# Nanobody swaps against an iron chaperone

The target is an iron chaperone from Cystobacterineae, possibly a single domain of the full protein.

Target sequence: MATKTREPKPIDAYMASLTDPAAKKTLGALRMQLRKLLPGATETISYRMPTFKVDGNAVAGFAFFKTHCGYYPFSGGVVPVLKAELDGYTTSKSGITFLPDEPLPAKLVKKLVQARLAEIATRAKKPAVAKKKALPTRRVTDAAVKRGHRT

The binder is a 123-residue nanobody (VHH), numbered sequentially rather than by an antibody scheme.

Starting binder: QVQLVESGGGLVQAGGSLRLSCAASGRTSSIKRMGWFRQAPGKERESVAAISWSLGITHYADSVKGRFTISRDNSKNTVYLQMNSLKPEDTAVYYCAAKKPNIDLGASAYNYWGQGTQVTVSS

This is the structural model for those sequences.
């Protein structure tokens, strides 16, 4: 009979450090929503911010700054494809800035996560083809490779 | 578009009370914050009170803290400003305003404005 022990996560310390009550409430709710959208994701800290990773890929992150919160899809391609849904928001190619007492709607967060997951799935299909094209390469300066190979 | 209609202004003796209402209509689902601003003759428009739509968190100008209360009824898309202990220096045109989710909190960040309602506080 297996019991699941809850280990402290790096995001726990980050959340405890927040003194702004609205940011704590808003980013706490966002964290719980991301857990539901990304079951089994690794909760970690990357670039000094809470980050959710799936299979080594950063999918979503968030942070509180002095006067505002940020949401980050870890891609320059997600915000542009959701331009209509982000009307009125303060955005850059890398993220969305919002006030601590104006949380992102749950439906919008879902779309942001789905867009990033779709992007990751597309990249996973491409790298195998590119590596096969590079397979027959011979390098004259390959003397630094420590691995011994017999072929 | 969003339309804002204020009501409840008028003339009142110093020490008296008024309650302002602002009803929002139209495409109100994008509103993230509503507030009241005021402008006295020859003065710049100043923020009086604001309330975040989702969390109901309120902010007040120092000059009105303890005397004014902002509240909301999300089911009616309406905000209220209860003004107690009114002083002659509260005399102004009061404007209801609403903003979309940009992060600026100043008057220039508010997307929608009512026509204003006069509040006059006599000595």

The site consists mostly of two target loops, one carrying D87 to T90 and the other the acidic pair D101 and E102, with strand residues T97 and F98 and helix residue K25 alongside. At the start, binder R33 and K99 form salt bridges at the acidic pair, CDR2 lies against target D101, P103 and K25, and CDR3 follows the D87 loop onto the strand.

All structures and binding changes here are computed, not measured. Each step makes swaps in the reference, the best binder so far, and is compared with it.

## 1. K32→R + R33→Q

Predicted affinity falls sharply, and the variant has no reliable pose. In the reference's CDR1, K32 rests on target E102 while R33 forms salt bridges with target D101 and E102. Neutral glutamine cannot supply that charge pairing, a likely cost, though the two swaps are not tested apart.

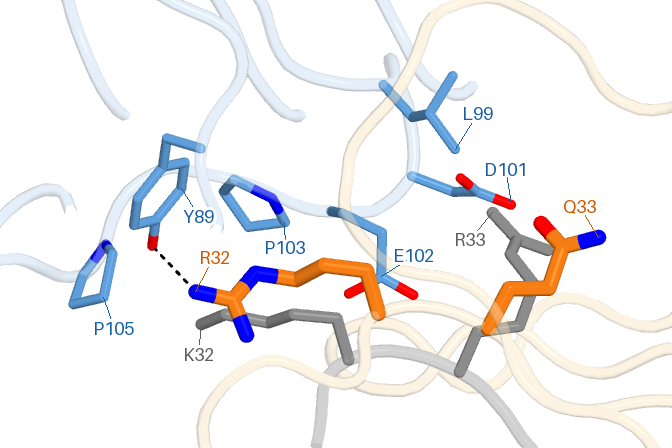
K32→R + R33→Q beside target D101, E102 and P103, with old side chains gray, new ones orange and target residues blue. In every panel, a dashed line is a polar contact in that particular model; only those that persist from model to model count as bonds in the text.

## 2. H59→N + K100→R + P101→T

The modelled interface deteriorates badly, leaving no dependable pose. In CDR3, K100 pairs with target D87 and P101 lies against target G88 and Y89; H59 in CDR2 only grazes target D101. Arginine keeps the positive charge, but threonine gives up proline's rigid ring, which may hold the loop in shape. The starting binder remains the reference.

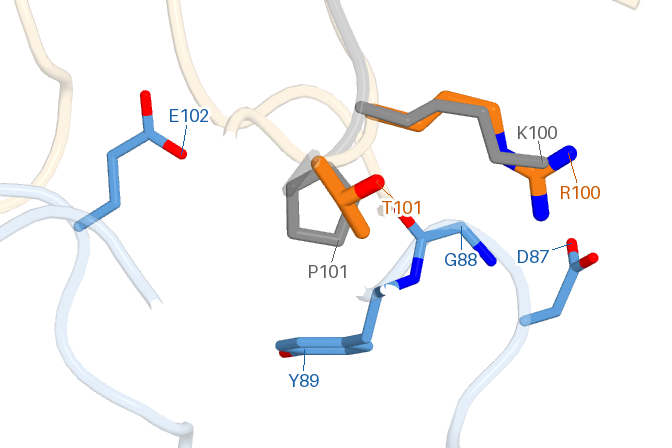
P101→T + K100→R, overlaid on the reference pose, near target D87, G88 and Y89.

## 3. S54→E + N102→S

The modelled interface improves, and this variant becomes the reference. In CDR2, E54 sits on target P103 as serine did. In CDR3, S102 loses asparagine's backbone hydrogen bond with target G88 and only brushes the nearby surface, while binder I103 loses its bond to target T90. These contacts do not explain the gain.

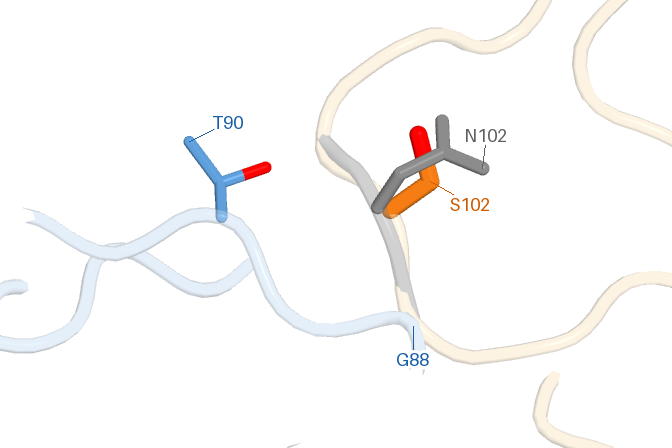
N102→S beside target G88 and T90.

## 4. L55→G + I103→V

Predicted affinity drops steeply, and neither swap is kept. CDR2's L55 had covered target A22, K25 and D101, whereas glycine makes no lasting contact. In CDR3, V103 retains isoleucine's packing on target T90, T97, F98 and L99, adds H68 and restores the backbone bond to T90. Binder S102 also bonds to target G88. With CDR3 well seated, the likelier cost is losing contact with the helix while nothing takes leucine's place.

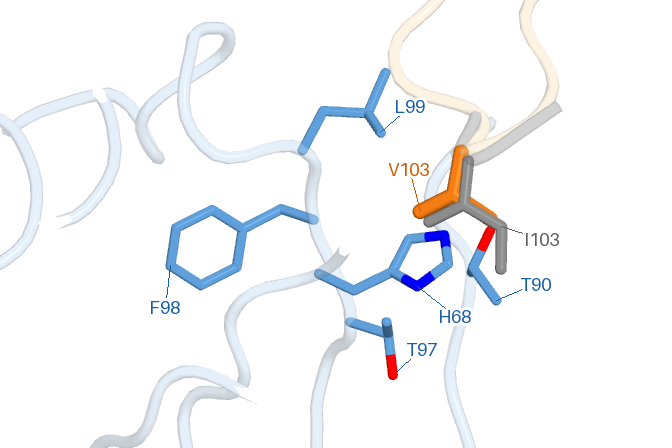
I103→V among target H68, T90, T97, F98 and L99.

## 5. S52→N + L55→E + P101→Y

A large deterioration of the modelled interface follows, with no trustworthy pose. Binder S52 and L55 both lie against target D101, so glutamate at 55 could bring like charges together. Tyrosine also replaces the compact proline on target G88 and Y89 with a bulky ring. Any of the swaps may contribute, and all are dropped.

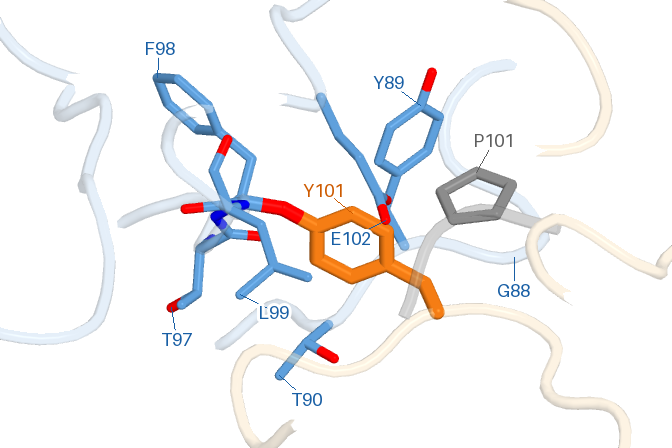
P101→Y near target G88, Y89, T90 and E102.

## 6. K32→A + I103→V + L105→V

Predicted affinity rises, and all three swaps enter the reference. Binder A32 still touches target E102, though lysine's hydrogen bond to the backbone of target P103 is gone. Binder V103 trades target L99 for H68 and gains a backbone bond to T90, while binder V105 only skims L99, where leucine had packed.

Elsewhere, binder R33 and K99 gain packing on target E102, and K100 exchanges its salt bridge with target D87 for a bond to that residue's backbone. Smaller side chains may let the loops settle more snugly, but no single swap can take the credit.

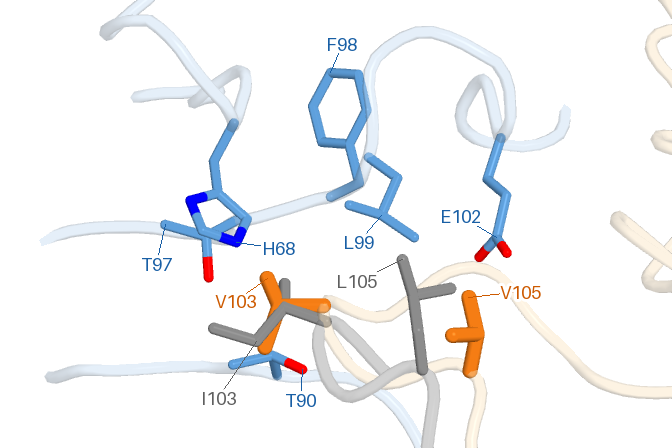
I103→V + L105→V near target H68, T90, T97, F98 and L99.

## 7. R33→K + N111→Q

The modelled interface deteriorates strongly, so the reference stands. Lysine keeps arginine's salt bridges to target D101 and E102, and Q111 in CDR3 loses only a faint touch on target G88. Binder L55 moves from target D101 to P103, binder K100 leaves target Y89, and binder P101 leaves target E102. Arginine's broad, flat tip may position the loops better, but the contacts account poorly for so large a loss.

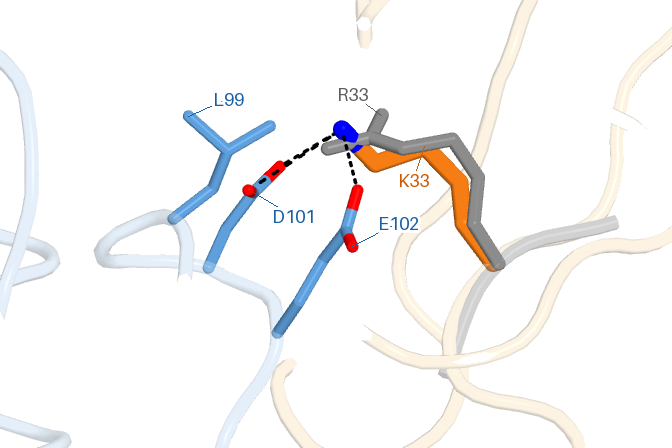
R33→K beside target L99, D101 and E102.

## 8. S30→L + R33→N + I57→L

Predicted affinity falls a long way, and no convincing pose emerges. S30 in CDR1 and I57 in CDR2 have only glancing contacts in the reference, whereas R33 engages both target D101 and E102. Short, uncharged asparagine is therefore the main suspect. The swaps are discarded.

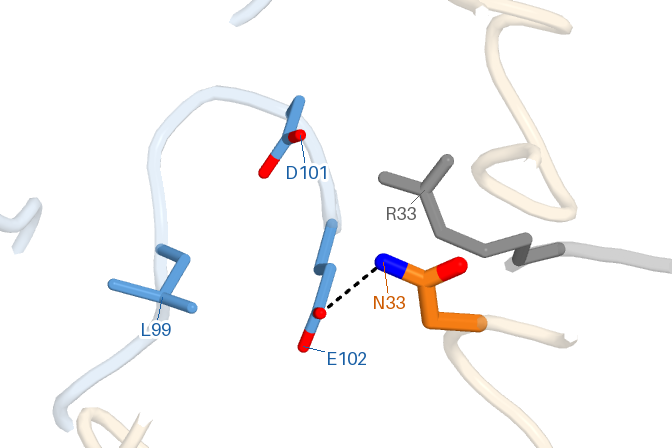
R33→N beside target L99, D101 and E102.

## 9. L55→F + I57→T + S102→P

Here the modelled interface deteriorates severely, and the pose is uncertain. Binder S102 now makes backbone hydrogen bonds with target L99 and E102; proline lacks a backbone NH and would constrain the loop. Phenylalanine may also fit poorly in leucine's place on target A22 and D101, while position 57 has little contact to lose. Nothing carries forward.

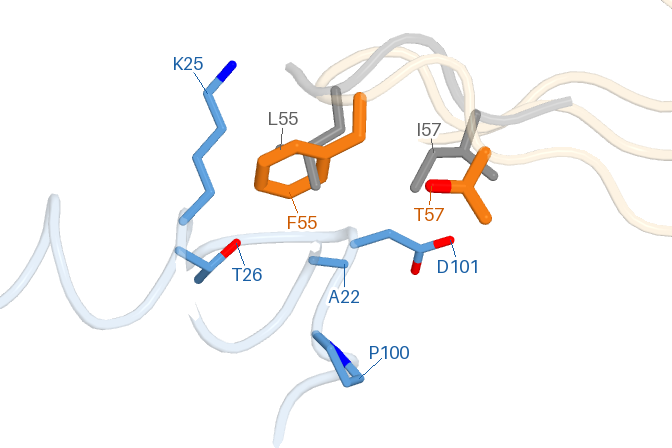
L55→F + I57→T near target A22, K25, T26 and D101.

## 10. S30→I + S52→Q

Predicted affinity falls markedly, leaving the reference unchanged. Binder I30 loses serine's light touch on target Y89 and P105. The longer Q52 reaches target E102 as well as D101, and binder H59 gains a hydrogen bond to D101. However, binder A32 leaves target E102, E54 leaves target P103, and L55 slides from target A22 toward P103. Extra bulk beside the acidic pair may be displacing its neighbours.

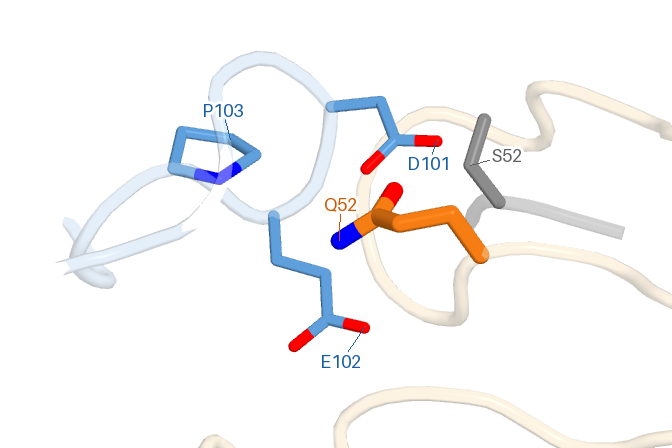
S52→Q beside target D101, E102 and P103.

## 11. L55→F + K99→H

The modelled interface deteriorates heavily, with no credible pose, and the pair is set aside. Binder K99 lies along target E102 and forms a salt bridge with it, a role that shorter, mostly neutral histidine is unlikely to fill. Phenylalanine again replaces the leucine on target A22 and D101, so its share of the loss remains unknown.

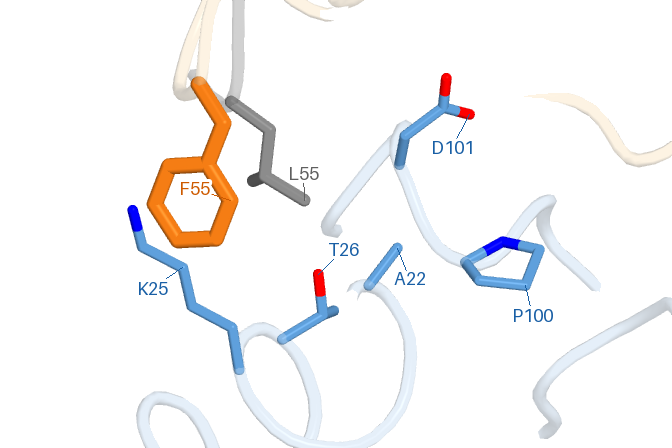
L55→F, overlaid on the reference pose, near target A22, K25 and D101.

## 12. K99→V + P101→W

A steep fall in predicted affinity results, and the binder cannot be placed with confidence. Valine removes the charge that pairs with target E102. Binder P101 nestles among target Y89, E102, L104 and P105, where tryptophan is probably too large. The reference keeps its lysine and proline.

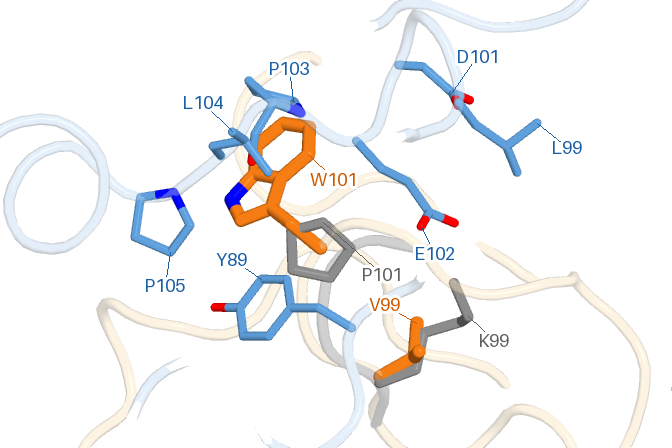
P101→W + K99→V, overlaid on the reference pose, near target Y89, E102, L104 and P105.

## 13. A32→M + S52→T

The modelled interface deteriorates, and both swaps are dropped. Binder M32 adds target P105 to alanine's contact with E102, and T52 stays on target D101, but the pose shifts. Binder H59 bonds to target D101, and K100 trades its bond to the backbone of target D87 for a salt bridge. Meanwhile, binder L55 leaves target A22 for P103, and K99 stops packing on target E102. Those losses appear to outweigh the new contacts.

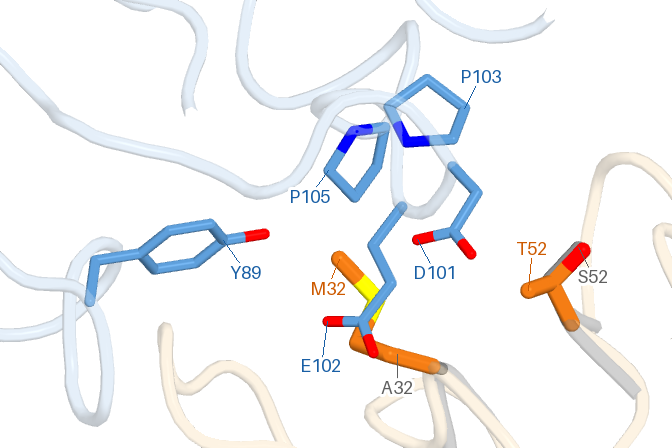
A32→M + S52→T near target D101, E102 and P105, with the old binder overlaid on the new pose.

## 14. L55→G + I57→Y + H59→Y

Predicted affinity rises, making this the new reference. Where isoleucine only grazed the surface, binder Y57 packs against target A22, K25, D101 and P103 and hydrogen-bonds to T26 and the backbone of A22. G55 gives up leucine's packing on A22 and D101, and Y59, like histidine, has no stable contact.

The pose shifts: binder E54 reaches target P105, binder P101 gains target G88, K100 recovers its salt bridge with target D87, and S52 leaves target D101. Glycine at 55 was part of a large loss in step 4. Here it plausibly makes room for tyrosine to take over the helix, though the swaps are not separated.

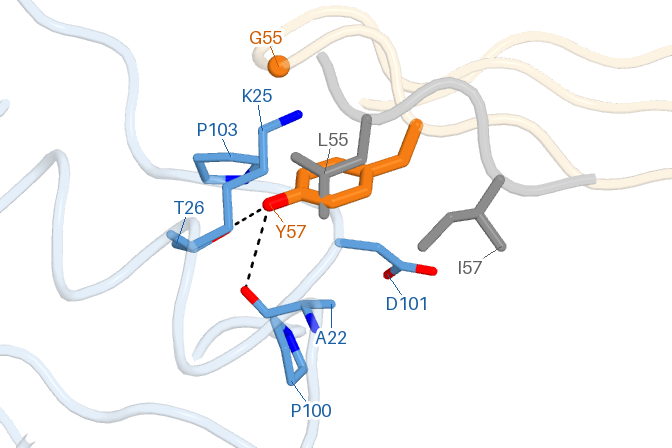
I57→Y + L55→G beside target A22, K25, T26, D101 and P103.

## 15. E54→F + P101→T + S102→H

The modelled interface deteriorates greatly, and no reliable pose remains. The swaps replace binder E54 on target P103 and P105, binder P101 on target G88 and Y89, and binder S102, whose backbone bonds to G88. Losing proline while enlarging its neighbour may unsettle CDR3, although phenylalanine could also contribute. None is kept.

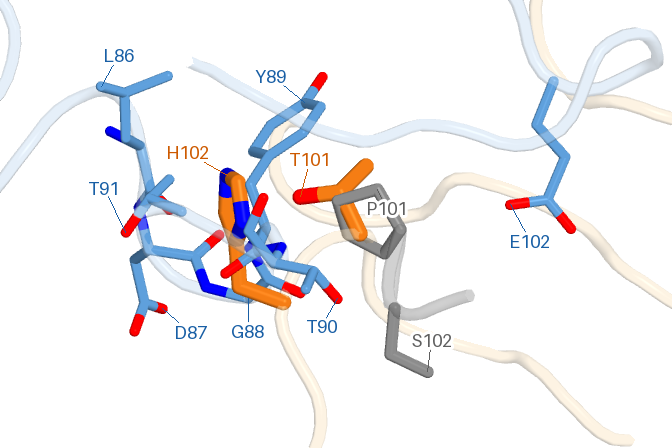
P101→T + S102→H, overlaid on the reference pose, near target D87, G88, Y89 and T90.

## What the predictions favor

The best design comes from step 14 and carries K32→A + S54→E + L55→G + I57→Y + H59→Y + N102→S + I103→V + L105→V. Its interface is modelled with confidence, and its predicted affinity is far above that of the starting binder.

Final binder: QVQLVESGGGLVQAGGSLRLSCAASGRTSSIARMGWFRQAPGKERESVAAISWEGGYTYYADSVKGRFTISRDNSKNTVYLQMNSLKPEDTAVYYCAAKKPSVDVGASAYNYWGQGTQVTVSS

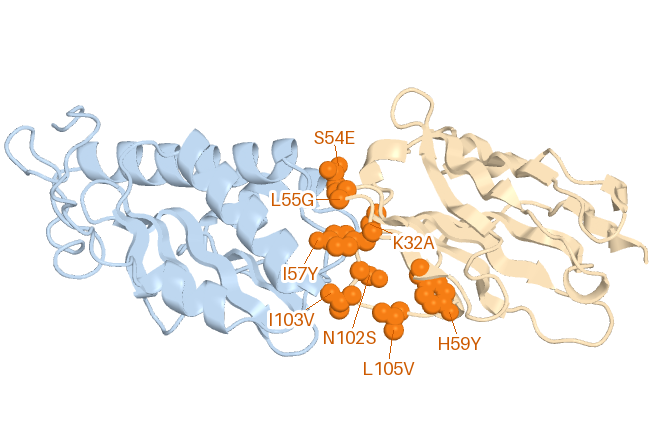
The whole final complex, with the target pale blue, the binder pale orange and side chains that differ from the start as orange spheres.

The predictions favor positive side chains facing the target's acids: binder R33 at D101 and E102, K99 at E102, and K100 at D87. Along target G88 and Y89, they favor a compact CDR3, with proline at binder 101 and a backbone free to hydrogen-bond at 102. Valine at binder 103 suits the patch around target H68, T97 and F98, and valine at 105 suffices against target L99.

The target helix appears to need a packing partner, best supplied here by Y57, with its ring and hydroxyl, alongside G55. Binder A32 and E54 complete the contact along target E102, P103 and P105.

The changes to avoid are replacing binder R33, even with lysine, replacing K99 or P101, enlarging S52, and trimming L55 with nothing to cover the helix. Every variant with one of these fares worse in the predictions, though each carries other swaps too, so the evidence applies most firmly to the combinations tried.